# Reshaping an antibody interface with an ACT domain-containing protein

The starting design is an antibody Fv that sits across two neighboring patches of its target, an ACT domain-containing protein. All structures and binding outcomes here are computed predictions, not measurements.

Target: MPAEHHLPTLLKQMAPSVHPEVFVFCCFSNGRLPEALSPVGSFHEPEGLTAIVPLRQAQALGLAFQFESRMVTLTIHSALDAVGFLARISAALASQGIACNVVSAFHHDHLFVPRDRLDDALRALDELSRSG

Starting design: VH: EVQLVESGGGLVQPGGSLRLSCAASGFNINVHAIHWVRQAPGKGLEWVGWIYPEVGSTDYADSVKGRFTISADTSKNTAYLQMNSLRAEDTAVYYCARDRYVFDYWGQGTLVTVSS VL: DIQMTQSPSSLSASVGDRVTITCRASQDIKYELAWYQQKPGKAPKLLIYSASRLHSGVPSRFSGSGSGTDFTLTISSLQPEDFATYYCQQYYDPPGTFGQGTKVEIK

In silico complex, binder last:
Amino acid sequence: MPAEHHLPTLLKQMAPSVHPEVFVFCCFSNGRLPEALSPVGSFHEPEGLTAIVPLRQAQALGLAFQFESRMVTLTIHSALDAVGFLARISAALASQGIACNVVSAFHHDHLFVPRDRLDDALRALDELSRSG
Amino acid sequence: EVQLVESGGGLVQPGGSLRLSCAASGFNINVHAIHWVRQAPGKGLEWVGWIYPEVGSTDYADSVKGRFTISADTSKNTAYLQMNSLRAEDTAVYYCARDRYVFDYWGQGTLVTVSS
Amino acid sequence: DIQMTQSPSSLSASVGDRVTITCRASQDIKYELAWYQQKPGKAPKLLIYSASRLHSGVPSRFSGSGSGTDFTLTISSLQPEDFATYYCQQYYDPPGTFGQGTKVEIK
Repeated sequence: MPAEHHLPTLLKQMAPSVHPEVFVFCCFSNGRLPEALSPVGSFHEPEGLTAIVPLRQAQALGLAFQFESRMVTLTIHSALDAVGFLARISAALASQGIACNVVSAFHHDHLFVPRDRLDDALRALDELSRSG
Repeated sequence: EVQLVESGGGLVQPGGSLRLSCAASGFNINVHAIHWVRQAPGKGLEWVGWIYPEVGSTDYADSVKGRFTISADTSKNTAYLQMNSLRAEDTAVYYCARDRYVFDYWGQGTLVTVSS
Repeated sequence: DIQMTQSPSSLSASVGDRVTITCRASQDIKYELAWYQQKPGKAPKLLIYSASRLHSGVPSRFSGSGSGTDFTLTISSLQPEDFATYYCQQYYDPPGTFGQGTKVEIK
């Protein structure tokens, strides 16, 4: 499936989809992921392994976590070398005071926004799609 | 246009099994959560479970855990609800619905009757 | 699980009446509440999301209000086609949970 590079098309056709779970960010200082976790993403840092996991799994294991969020997948296939897409999205959310953490994966950009700001975030994205 | 069409309902004896289908058109189920919601005759709506095929994850209501399984065949753009060890209290109209944080599209429903 | 309690369970009203249905959450759900309308033999339809925002195509006689734990659906002037059962749903804490429903009957 070919990735999209054209910024106006990316904005108009981003088509957000929301994962049903609440996600949190955990850090494992020993760099090892417990077997019971099913992360949607991870990243090795000098401080340990960052993992983005369902809140229910973090709670079941008694883990420390931060940033209770909802994952919004932009379902358009965006090119990794596309220019401006995340910049426009980040600016739109920032103008509304909405935090956003982004994973730019192989096929899609995935946004993590505060769980209590989801509806505001989706409205901001819808407005950006219309104005793009 | 977005459509969801359930099928596979019918009469089954307690302890039996049944597989429901939710055929989607107008969108790709691979990148959307699909929920099953049921409604017993004369009763309210009860969430049954969801699948989010992109991540390959599912979840179920406690009342059906271990007995029901949700799956998807993205090549057919279809979600499935496999119901095993059926009980009389599973009698209901079963709907599938698309999740965009609220259920914005619902199928017409398919009736499952579990009767001895 | 967040419990959603609707009141009343049923009501009868005349065409033109103002109808009010309430929904109470067992904990703070902010504004993340939806209302659905279900006519006999049909699937539910989304009316309101985010507590107060009308879904596309919904008549303006429907309105929603509230935040936190107490929410209200109002039909300002009841029409014959509004005979239905109404459900609230929280979507703040997945899985979303529904109220038990309120049946609105036309006198």

Numbering is sequential along each chain. Antibody residues are labeled heavy or light, and all others belong to the target.

The first two heavy-chain CDR loops cover the strand and loop from S17 to E21. Heavy CDR3 and the light chain meet the charged, largely helical stretch from R115 to D126. This design is the current lead until a variant outperforms it, and only then are mutations carried forward.

## Trial 1: heavy Y to F at position 101, light D to Y at position 93

Heavy Y101 rests against L118, D119 and L122, while light D93 forms a salt bridge with R115. The pair of mutations is predicted to weaken binding. Heavy F101 loses L118, light Y93 only grazes R115, and heavy D59 ends up near the like-charged E21. Any of these could contribute.

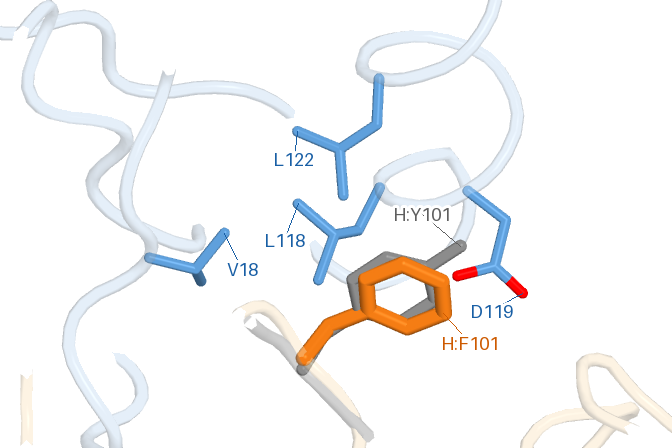
Heavy Y to F at position 101, with the old side chain gray, the new one orange, and target V18, L118, D119 and L122 blue. In every panel, a dashed line is a polar contact in that particular model; the text follows the consensus of the predictions, so the two can differ.

## Trial 2: heavy V to N at position 31, heavy V to L at position 55

Heavy V31 touches T75 and hydrogen-bonds to S17 through its backbone, and heavy V55 brushes H19. Together the mutations are predicted to improve binding, and both are kept. Heavy N31 preserves the old contacts, while heavy L55 adds only glancing ones with V40 and M71, so the contacts leave the gain largely unexplained.

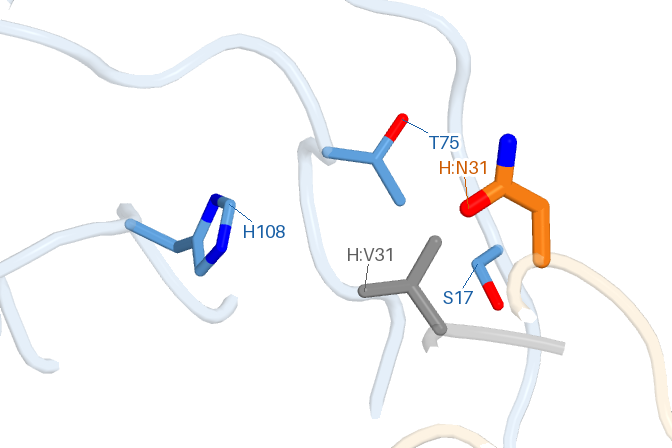
Heavy V to N at position 31, beside target S17, T75 and H108.

## Trial 3: heavy S to D at position 57

Heavy S57, in CDR2, hydrogen-bonds to H19. Aspartate is predicted to be beneficial and joins the current lead. The bond persists, and a carboxylate may simply be a better partner for histidine than a hydroxyl is.

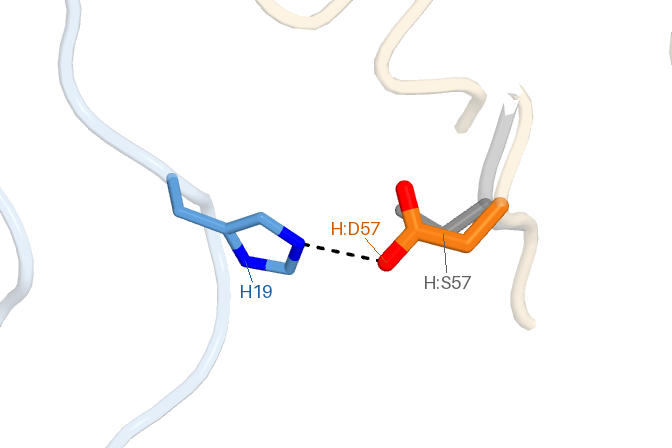
Heavy S to D at position 57, with target H19.

## Trial 4: heavy Y to H at position 52, heavy L to I at position 55, light Y to N at position 92

Heavy Y52 hydrogen-bonds to S17 and covers V18 through P20, and heavy L55 skims H19 and M71. Light Y92 holds R115 by packing and a backbone hydrogen bond. The combination is predicted to impair binding severely. Heavy I55 settles against H19, but heavy H52 and light N92 retain only their hydrogen bonds. Lost aromatic packing is the likely cost.

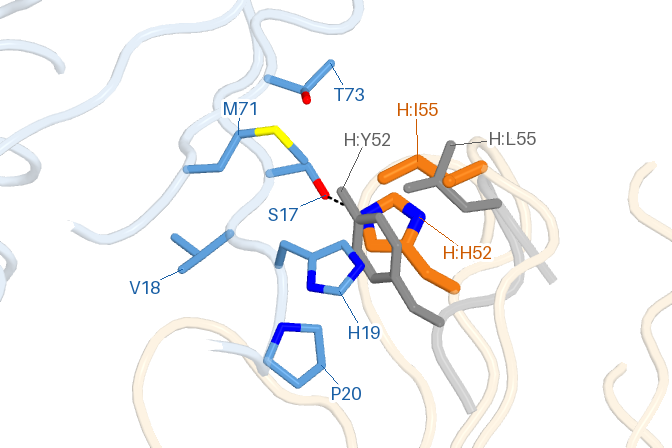
Heavy Y to H at position 52 and L to I at position 55, near target S17 through P20, M71 and T73.

## Trial 5: heavy W to F at position 50, heavy T to Y at position 58, light R to D at position 53

Heavy W50 spans H19, P20 and E21, heavy T58 grazes R56, and light R53 lies against the like-charged R123. This set is predicted to be strongly deleterious. Light D53 gains a salt bridge to R123, but heavy F50 reaches only P20 and heavy Y58 finds no stable partner. The smaller ring's reduced coverage may outweigh the better charge pairing.

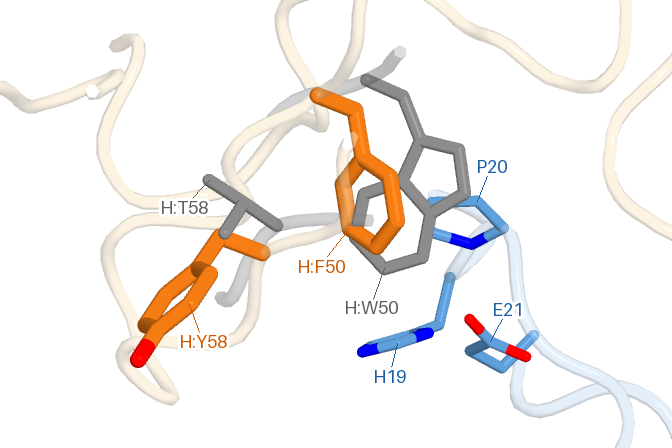
Heavy W to F at position 50 and T to Y at position 58, with target H19, P20 and E21.

## Trial 6: light P to Y at position 94

Light P94, in CDR3, nestles against P20 and V22. Tyrosine is predicted to weaken binding. It merely brushes P20, E21 and R56, suggesting that the bulky ring cannot reproduce proline's compact fit.

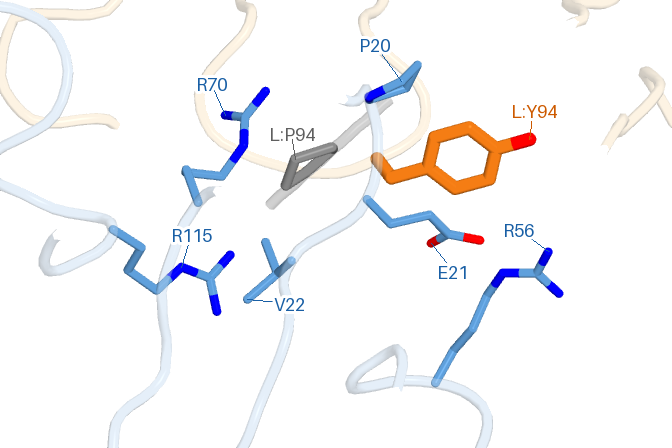
Light P to Y at position 94, near target P20, E21, V22 and R56.

## Trial 7: heavy W to K at position 50

Heavy W50 lays its indole across H19, P20 and E21. Lysine is predicted to weaken binding greatly. The variant cannot be placed reliably on the target, so its contacts are unknown. A flexible, charged chain is presumably a poor substitute for a broad, flat ring.

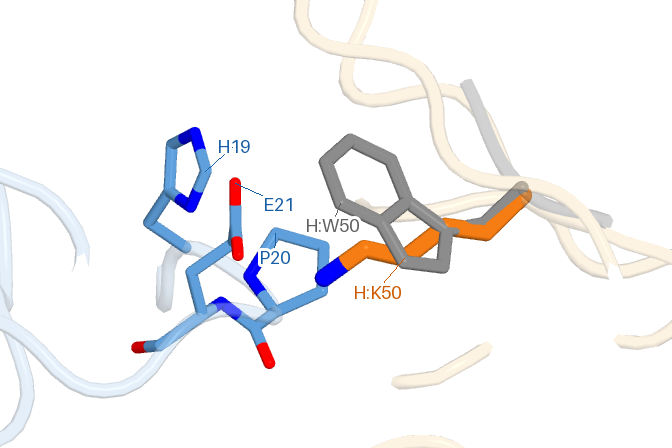
Heavy W to K at position 50, overlaid on the earlier design's pose, with target H19, P20 and E21.

## Trial 8: heavy E to L at position 54

Heavy E54 makes only marginal contact with S17, T73, T75 and H108. Leucine is predicted to strengthen binding and is carried forward. It packs against T73, probably suiting the threonine methyl group while sparing the cost of partly burying an unpaired charge.

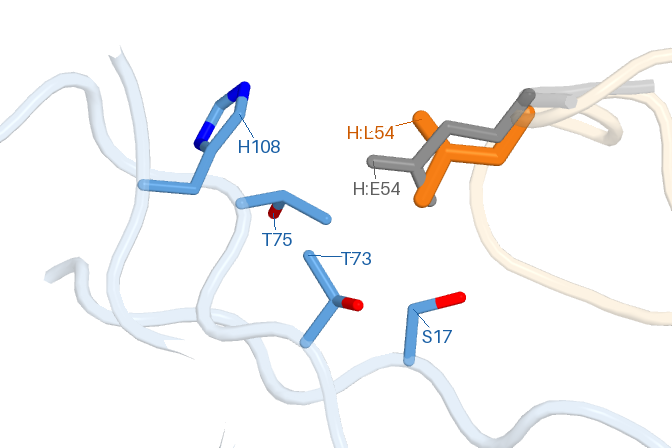
Heavy E to L at position 54, among target S17, T73, T75 and H108.

## Trial 9: light P to Y at position 94

In the current lead, now carrying heavy L54, light P94 still touches P20 and V22. The mutation is again predicted to be deleterious. Light Y94 leans on R56 instead, while heavy R100 loses its packing with L122 and light K30 loses D116. The new contact apparently does not repay these losses.

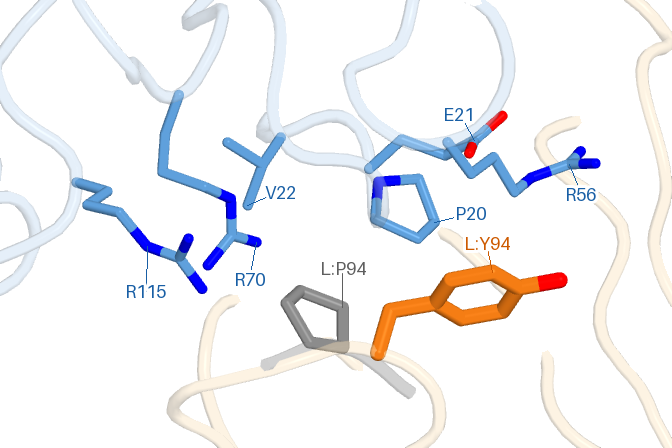
Light P to Y at position 94, with target P20, V22, R56 and R70.

## Trial 10: heavy Y to N at position 52, light S to H at position 50, light D to Y at position 93

Heavy Y52 engages S17 through P20, light S50 hydrogen-bonds to D119, and light D93 pairs with R115. These mutations are predicted to impair binding. Heavy N52 keeps only H19, and the new light-chain residues scarcely reach their partners. Contacts thin at all three sites, so no single cause stands out.

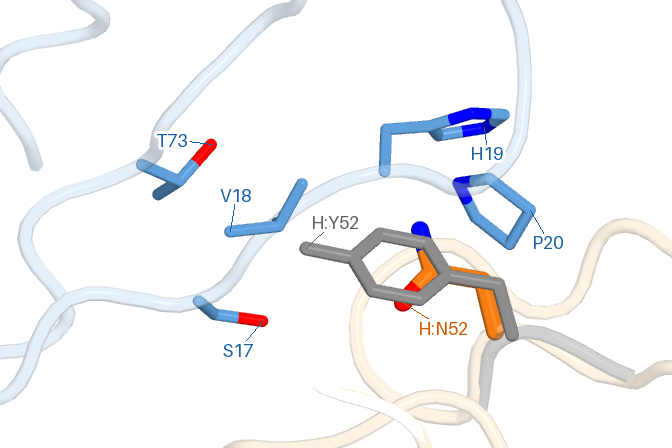
Heavy Y to N at position 52, beside target S17 through P20 and T73.

## Trial 11: heavy W to H at position 50, heavy R to Y at position 100, light Y to F at position 92

Heavy W50 covers H19 through E21, heavy R100 touches L122 and forms a salt bridge with D126, and light Y92 holds R115. The trio is predicted to be highly deleterious. Light F92 preserves its contacts, but heavy H50 keeps only P20 and heavy Y100 only L122. The heavy-chain mutations are thus the likelier causes.

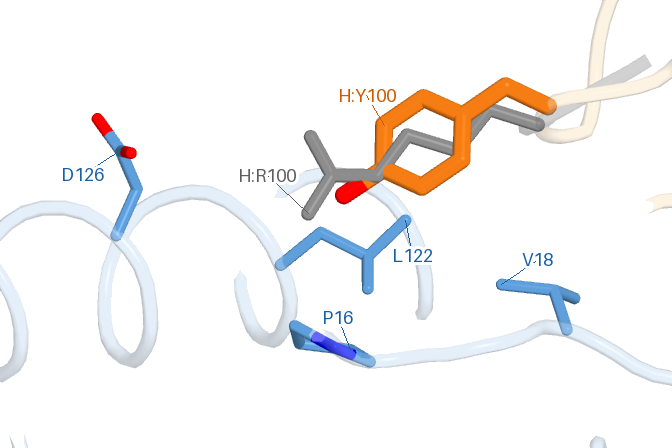
Heavy R to Y at position 100, with target P16, V18, L122 and D126.

## Trial 12: light D to N at position 93

Light D93 pairs its charge with R115. Asparagine is predicted to be neutral, so the current lead keeps aspartate. A hydrogen bond replaces the salt bridge, suggesting that an uncharged polar partner is enough for R115.

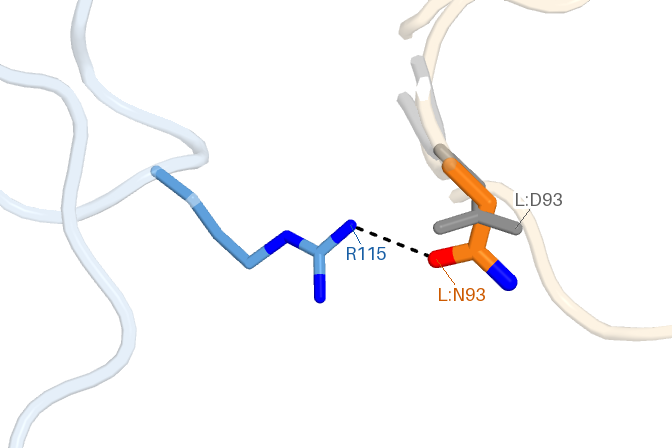
Light D to N at position 93, with target R115.

## Trial 13: light Y to N at position 49

Light Y49, a framework residue, rests on D119. The mutation is predicted to leave binding about the same and is not kept. Light N49 hydrogen-bonds to D119, apparently an even trade for the packing.

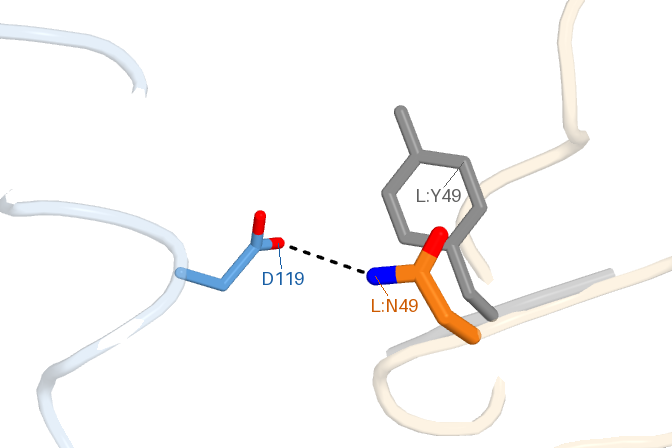
Light Y to N at position 49, beside target D119.

## Trial 14: heavy Y to W at position 52, heavy Y to V at position 101, light Y to V at position 49

Heavy Y52 lies along S17 through P20, heavy Y101 touches L118 and L122, and light Y49 meets D119. The combination is predicted to improve binding and becomes the current lead.

Heavy W52 keeps the tyrosine's contacts, adds packing with S17, M71 and T73, and hydrogen-bonds to the V18 backbone. Heavy V101 sits against L118 and D119, while light V49 hardly reaches D119. Elsewhere, heavy N31 and heavy L54 gain interactions with T75, and light E32 meets D116. The larger indole plausibly drives the gain, though no variant isolates it.

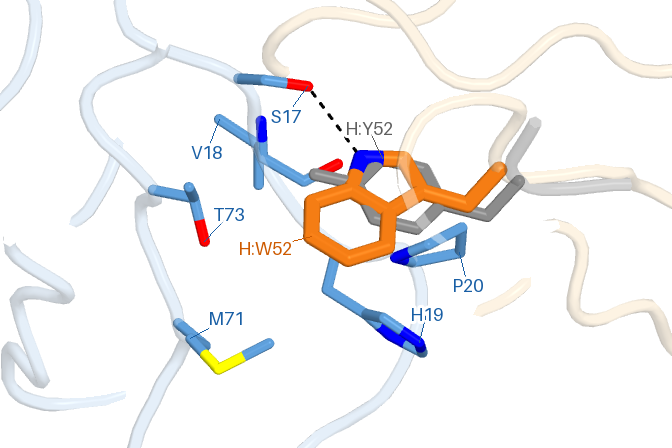
Heavy Y to W at position 52, with target S17 through P20, M71 and T73.

## Trial 15: heavy W to S at position 52, light Y to E at position 92

Heavy W52 covers S17 through P20, M71 and T73, and light Y92 lies against R115. The pair is predicted to weaken binding. Heavy S52 retains only H19 and P20. Light E92 keeps the backbone hydrogen bond to R115 but forms no salt bridge. Again, lost aromatic surface is the probable reason.

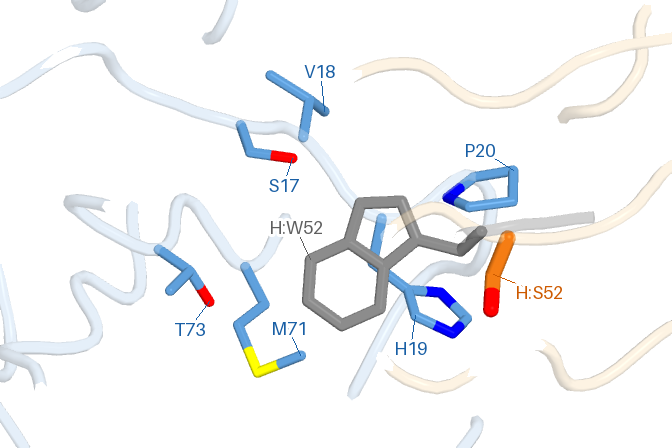
Heavy W to S at position 52, with target S17 through P20, M71 and T73.

## The final design and what the target favors

The best design comes from trial 14 and is predicted to bind far better than the start, with a confidently modelled interface. Its mutations give N31, W52, L54, L55, D57 and V101 in the heavy chain and V49 in the light chain.

Final design: VH: EVQLVESGGGLVQPGGSLRLSCAASGFNINNHAIHWVRQAPGKGLEWVGWIWPLLGDTDYADSVKGRFTISADTSKNTAYLQMNSLRAEDTAVYYCARDRVVFDYWGQGTLVTVSS VL: DIQMTQSPSSLSASVGDRVTITCRASQDIKYELAWYQQKPGKAPKLLIVSASRLHSGVPSRFSGSGSGTDFTLTISSLQPEDFATYYCQQYYDPPGTFGQGTKVEIK

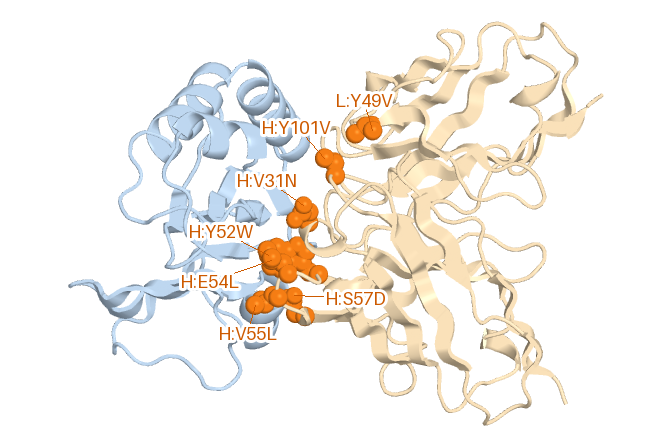
The final complex, with the target pale blue, the antibody pale orange, and side chains that differ from the start as orange spheres.

The predictions favor broad aromatic coverage of S17 through E21, best supplied by tryptophans at heavy positions 50 and 52. Around them, they favor leucine at heavy 54 against T73, aspartate at heavy 57 for H19, and compact proline at light 94 against P20 and V22.

On the helical patch, the favored designs keep heavy R100 paired with D126 and flank R115 with an aromatic ring at light 92 and a small hydrogen-bond acceptor at light 93. Light 49 appears tolerant, and heavy 101 can be a smaller hydrophobic residue, at least alongside its companion mutations.

The predictions argue against shrinking heavy 50 or 52, putting lysine at heavy 50, or placing tyrosine at light 93 or 94. Of these, only the lysine and the light 94 tyrosine appear as single mutations, so those warnings are the firmest.